# Substitutions in an antibody Fv modelled against a DUF3572 domain-containing protein

The surface that this Fv covered on its target, a DUF3572 domain-containing protein, consisted of a helix face, the loop following it and the edge of the next helical region. The helix carried an acidic and a basic side chain next to a largely nonpolar patch, while the loop offered exposed backbone.

Target sequence: MKHKPGSVRSGKGARIDRDGAEALAVSALGFLAAEPERLDRFMALTGLAPDTLRLAAGEPGFLVAVLDHVVSDESLLLTFSANAGRPPEEALMARDLLAGPNAMGLREG

Starting Fv: VH: QVQLVQSGAEVKKPGASVKVSCKAFGYNFTDYDMHWVRQAPGQGLEWVGWIGREEGGTRYAQKFQGRVTMTRDTSISTAYMELSRLRSDDTAVYYCARSRIFGTSLIDSWGQGTMVTVSS VL: DIQMTQSPSSVSASVGDRVTIACQASQYISQYINWYQQRPGKAPQLLIYAADTLQSGVPSRFSGSGSGTDFTLTINSLQPEDFATYYCQQSYKLPWTFGGGTKLEIK

All structures and binding outcomes here were computed, and none was checked by experiment. Binder residues carry HC or LC for the heavy or light chain, and residues without a chain label belong to the target. Numbering is sequential along each chain and follows no antibody scheme.

In the starting model, the light chain lay against the target helix from D40 to L45, CDR-H3 followed the turn from T46 to L48, and HC R53 formed a salt bridge with target E59. A script chose the substitutions, applying each step to the baseline, meaning the best design up to that point.

## Step 1: HC T104Y + LC S30M

For the HC T104Y + LC S30M variant, predicted binding deteriorated sharply. HC T104, in CDR-H3, had rested against target T46, G47 and L48, while LC S30, in CDR-L1, only grazed D40. The variant could not be placed reliably, so there were no new contacts to explain the loss or assign it to either substitution. The starting design remained the baseline.

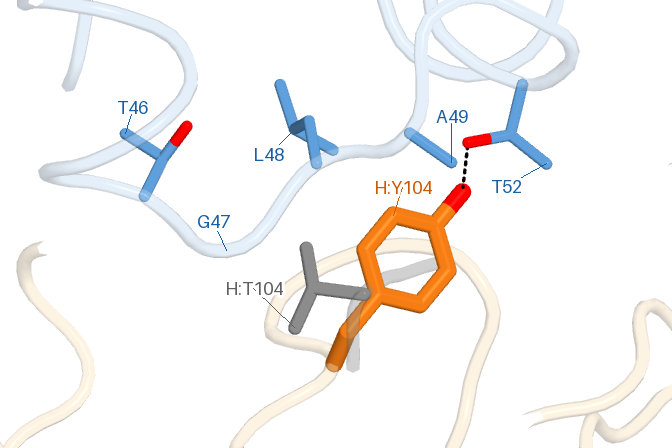
HC T104Y is shown with the old side chain in gray, the new one in orange, and target T46, G47, L48, A49 and T52 in blue. Here and below, any dashes link polar atoms that lie close in one sampled model; the discussion ignores those that don't recur across predictions.

## Step 2: HC T104Q + LC S30K + LC Q31G + LC T53Y

In predicted binding, HC T104Q + LC S30K + LC Q31G + LC T53Y made the Fv far inferior to the baseline. LC Q31 and LC T53 had both hydrogen-bonded to target R41, and lay against A44 and L45 respectively. Glycine removed one side chain and tyrosine greatly enlarged the other, which may have disrupted the fit around R41. With the other changes present and no dependable pose, that remained a guess, and the set was dropped.

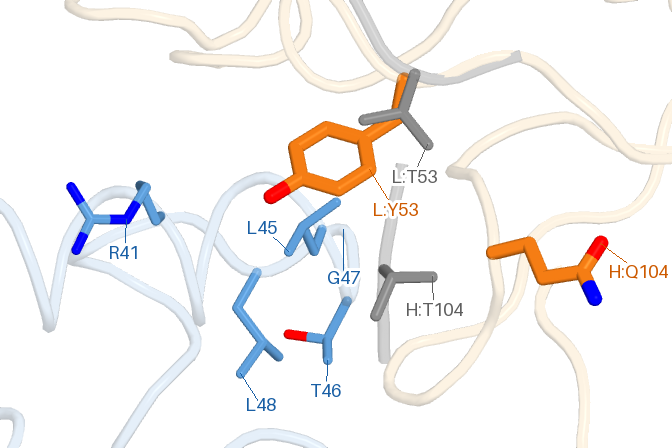
LC T53Y and HC T104Q are shown with target R41, L45, T46, G47 and L48.

## Step 3: LC L94H

Next came LC L94H, and the prediction was greatly reduced binding. This CDR-L3 leucine had only brushed target D51, and the more polar histidine gave no trustworthy complex. So marginal a contact did not explain so large a loss. Leucine stayed.

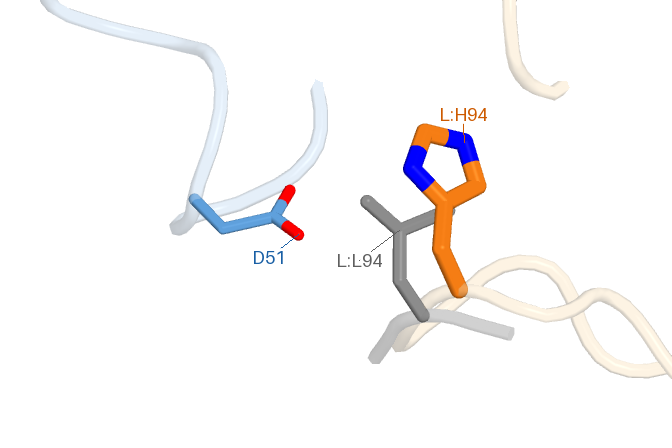
LC L94H is shown beside target D51.

## Step 4: HC R59Q + HC S105T

HC R59Q + HC S105T left the modelled hold on the target looser than the baseline's. HC position 59, in CDR-H2, made no consistent contact with either side chain. HC T105 kept the serine's hydrogen bond to target G47, as expected of a bond between backbones. Elsewhere, HC F102 gained packing against A65 and LC W96 against T52, so the contacts did not account for the decline. Neither substitution was kept.

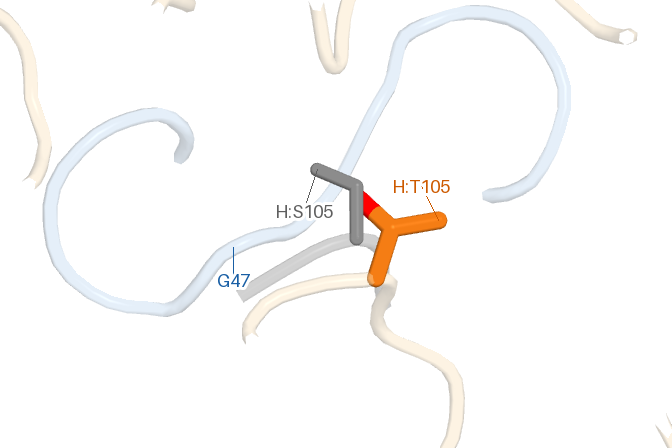
HC S105T is shown beside target G47.

## Step 5: HC N28K + HC R100L + HC F102L + HC S105N

With HC N28K + HC R100L + HC F102L + HC S105N, predicted affinity rose above the baseline. HC F102 had leaned on the charged target E59, whereas leucine settled among T46, L48 and F62, more natural company for a hydrophobic side chain. HC N105 kept the backbone bond to G47, packed against A49 and T52, and hydrogen-bonded to T52. HC L100 just reached T46 and G47, where arginine had made no lasting contact, and HC position 28 stayed out of the interface.

The pose also shifted. HC T104 traded packing against G47 for a backbone bond to it, HC L106 closed on G47, and LC S30 on D40, while HC I101 left T46 and LC Q31 left A44. A closer fit of CDR-H3 to the target loop plausibly explained the gain, though no single substitution could be credited. All four entered the baseline.

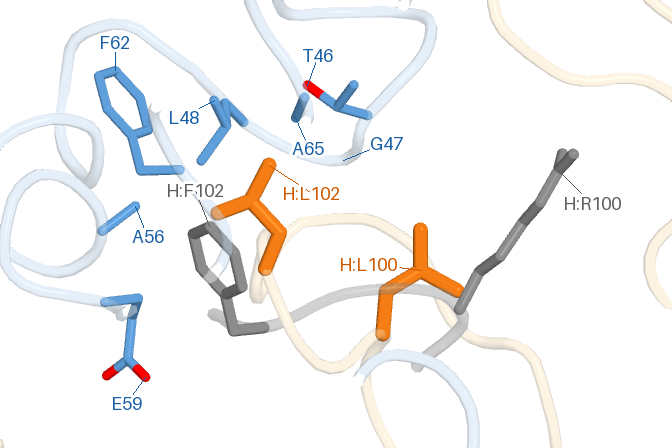
HC F102L and HC R100L are shown with target T46, G47, L48, A56, E59, F62 and A65.

## Step 6: HC L102V

The HC L102V variant was expected to bind far less tightly than the new baseline. Leucine had reached target T46, L48 and F62, but with valine no reliable pose emerged. Valine is shorter and branches next to the backbone, so the site may have needed leucine's reach and shape as well as its hydrophobicity. Leucine was retained.

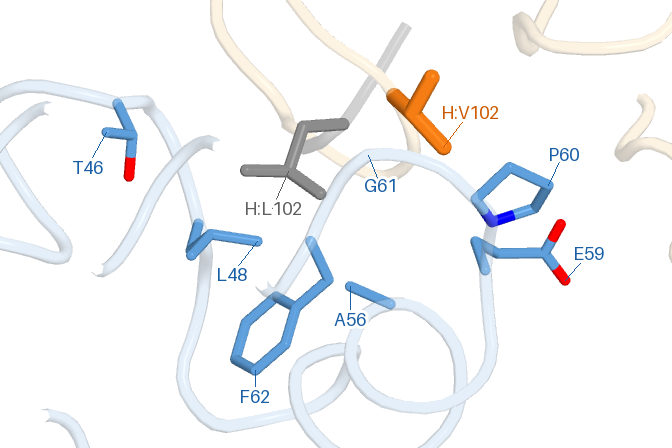
HC L102V is shown with target T46, L48, A56, E59, P60, G61 and F62.

## Step 7: LC Y49F

For the LC Y49F variant, computed binding deteriorated severely. This framework tyrosine had lain against target L45. Phenylalanine kept the ring and lost only the hydroxyl, yet the complex could no longer be modelled with confidence. The hydroxyl had shown no hydrogen bond to the target, leaving the loss unexplained. The baseline stood.

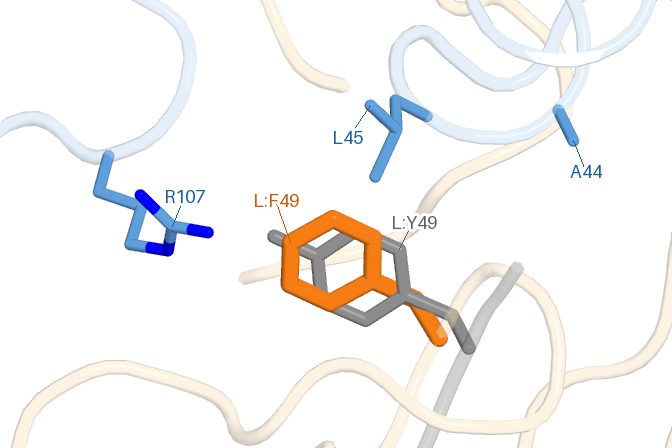
LC Y49F is shown with target A44, L45 and R107.

## Step 8: HC Y27K + LC Y32P

HC Y27K + LC Y32P made the Fv, by prediction, a much poorer binder than the baseline. LC Y32 had hydrogen-bonded to target D40 and spread across D40, M43, A44, A49 and P50, bridging helix and loop. HC Y27, in CDR-H1, had merely skimmed E108. Proline lacks both aromatic ring and hydroxyl and constrains the backbone, making it the likelier cause, but it was not tested alone and the variant had no convincing pose. Both tyrosines stayed.

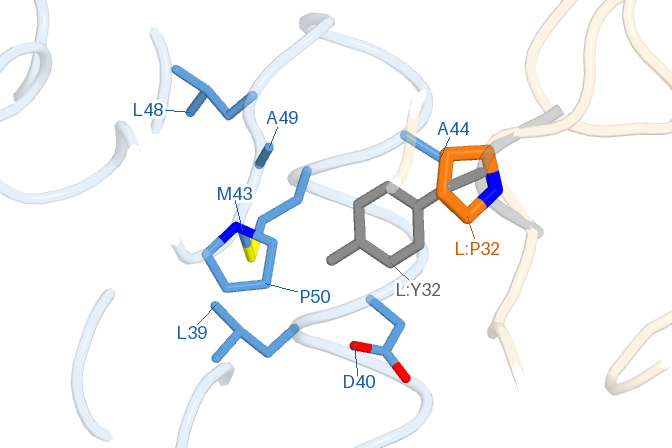
LC Y32P is shown with target L39, D40, M43, A44, L48, A49 and P50.

## Step 9: LC Q31I

For LC Q31I, the prediction was enhanced binding. Glutamine had touched and hydrogen-bonded to target R41, whereas isoleucine lay across D40, R41 and A44. That hydrogen bond was lost, along with the one from the LC A50 backbone to R41 and the packing of LC S30 against D40. Covering the alanine and the carbon stems of its charged neighbours was apparently worth more, perhaps because exposed hydrogen bonds compete with water. LC I31 joined the baseline.

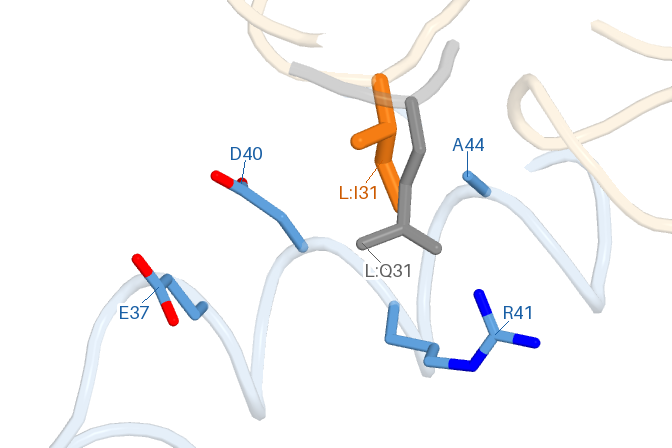
LC Q31I is shown with target E37, D40, R41 and A44.

## Step 10: LC S30K

LC S30K left the predicted grip on the target weaker than the baseline's. Serine had hydrogen-bonded to target D40, and lysine instead packed against it and formed a salt bridge. The charges matched, but an exposed ion pair may not have repaid the cost of ordering and partly desolvating a long side chain. Serine was kept.

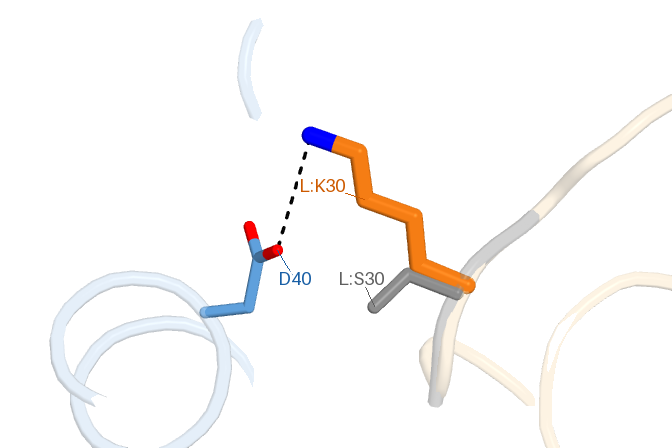
LC S30K is shown beside target D40.

## Step 11: HC N105K + HC L106Q + LC S30R + LC Y92H

With HC N105K + HC L106Q + LC S30R + LC Y92H, computed affinity sank far below the baseline. HC N105 had fitted against target L48, A49 and T52, with hydrogen bonds to G47 and T52. LC Y92 had covered P50, LC S30 had bonded to D40, and HC L106 had made only glancing contact. Disturbing loop and helix contacts together may have been too much, but without a credible pose the cause could not be narrowed down. None was carried forward.

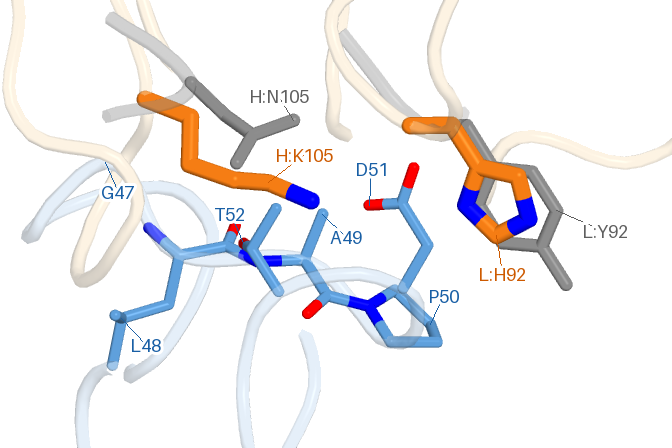
HC N105K and LC Y92H are laid onto the earlier design's pose, with target G47, L48, A49, P50, D51 and T52.

## Step 12: LC I31Y

The LC I31Y variant was expected to bind much less tightly than the baseline. Tyrosine still touched target R41, but gave up D40 and A44 to pack against and hydrogen-bond with E37. LC S30 regained its packing against D40, and LC A50 its backbone bond to R41. Extra hydrogen bonds again went with the poorer result, suggesting that a compact nonpolar fit near A44 mattered more. Isoleucine remained.

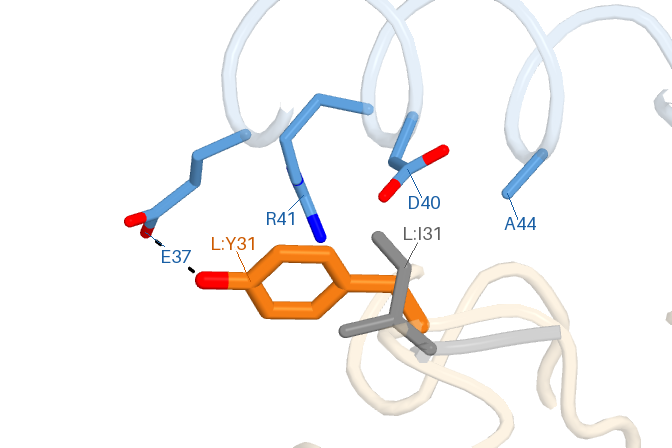
LC I31Y is shown with target E37, D40, R41 and A44.

## Step 13: LC A50W + LC D52Y

For the LC A50W + LC D52Y variant, modelled binding fell steeply. In CDR-L2, LC A50 had sat against target A44 and L45, and LC D52 had formed a salt bridge with R41. Tryptophan may have crowded the helix, and tyrosine removed the charge that paired with R41. The variant had no reliable placement, and the two effects could not be separated. The baseline was unchanged.

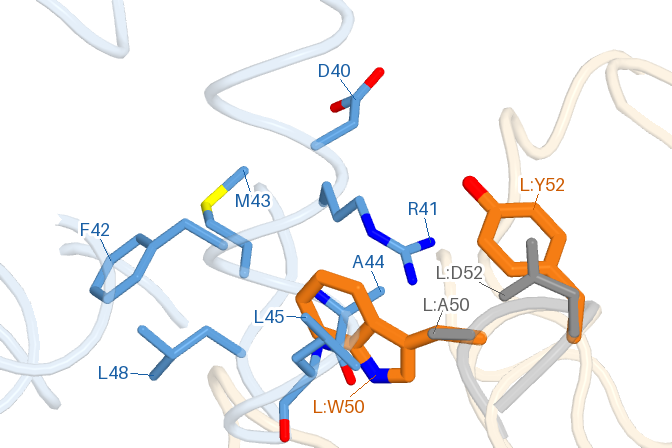
LC A50W and LC D52Y are laid onto the earlier design's pose, with target D40 through L45 and L48.

## Step 14: HC Y32H + HC T104H

In predicted binding, HC Y32H + HC T104H made the Fv superior to the baseline. HC H104 preserved the threonine's backbone bond to target G47 and its packing against T52, while also reaching L55 and hydrogen-bonding to E59. An imidazole suits such mixed surroundings, offering both a flat face and polar nitrogens.

Nearby, HC L102 exchanged T46 and L48 for G61, HC N105 gained a hydrogen bond to D51, and HC G103 lost its backbone bond to T46. HC position 32, in CDR-H1, had no persistent contact before or after, so HC H104 seemed the likelier contributor, although it was not isolated. Both substitutions were carried forward.

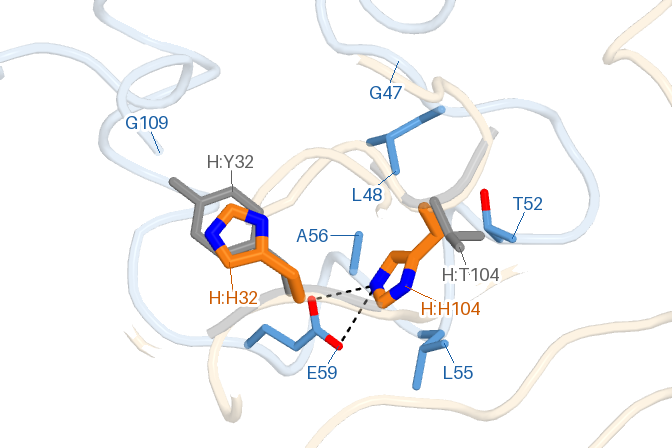
HC T104H and HC Y32H are shown with target G47, L48, T52, L55, A56, E59 and G109.

## Step 15: LC I31M + LC T53I

For LC I31M + LC T53I, the prediction was reduced binding. LC M31 covered target D40, R41 and A44 as isoleucine had, and LC I53 met L45 as threonine had, but LC A50 lost its packing against L45. Methionine's flexibility or the added bulk at LC position 53 may have loosened the fit, though the contacts could not distinguish these. Neither was kept.

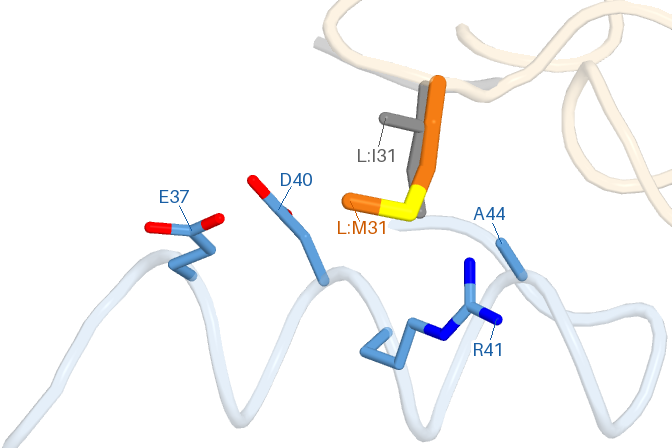
LC I31M is shown with target E37, D40, R41 and A44.

## The resulting design

The best design came from step 14 and carried HC N28K + HC Y32H + HC R100L + HC F102L + HC T104H + HC S105N + LC Q31I. Its predicted binding was far better than that of the starting Fv, and its interface was modelled with confidence.

Final Fv: VH: QVQLVQSGAEVKKPGASVKVSCKAFGYKFTDHDMHWVRQAPGQGLEWVGWIGREEGGTRYAQKFQGRVTMTRDTSISTAYMELSRLRSDDTAVYYCARSLILGHNLIDSWGQGTMVTVSS VL: DIQMTQSPSSVSASVGDRVTIACQASQYISIYINWYQQRPGKAPQLLIYAADTLQSGVPSRFSGSGSGTDFTLTINSLQPEDFATYYCQQSYKLPWTFGGGTKLEIK

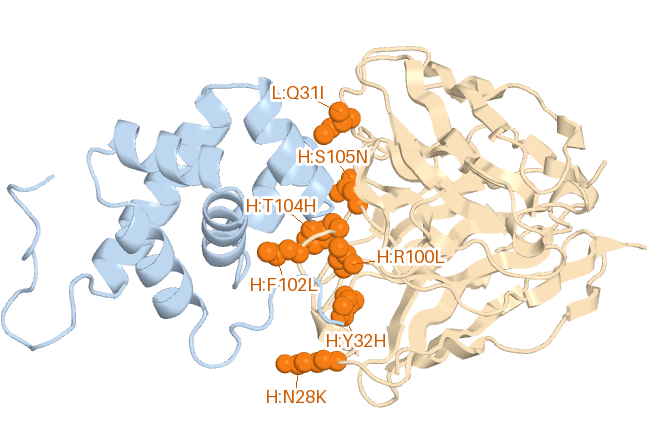
The whole final complex is shown with the target in pale blue, the binder in pale orange and the side chains that differ from the start as orange spheres.

## What this target wanted from a binder

Along the target loop, the predictions favored a CDR-H3 that bonded backbone to backbone with G47 through HC positions 104 and 105. The preferred side chains there were polar and of moderate size: histidine at HC 104, reaching L55 and E59, and asparagine at HC 105, bonding to D51 and T52. Each arrived with other substitutions, so its own contribution remained an inference. At HC 102, beside target F62, leucine was strongly preferred to valine.

On the helix, the predictions favored a compact, branched hydrophobic residue at LC 31 and a small hydrogen-bonding one at LC 30. The best model also kept LC Y32 spanning helix and loop, the small LC A50 against A44 and L45, LC Y49 and LC T53 against L45, and LC Y92 over P50. Salt bridges from LC D52 to R41 and from HC R53 to E59 flanked the site.

The predictions argued against trading the snug fit at LC 30 or LC 31 for a longer side chain, even one that added a salt bridge or hydrogen bond. They also disfavored LC Y49F and LC L94H, however harmless those looked from the contacts, and the combinations that put proline at LC 32 or large aromatics at LC 50 and LC 52. Overall, they favored close, compact packing on the helix and a CDR-H3 that followed the backbone of the loop.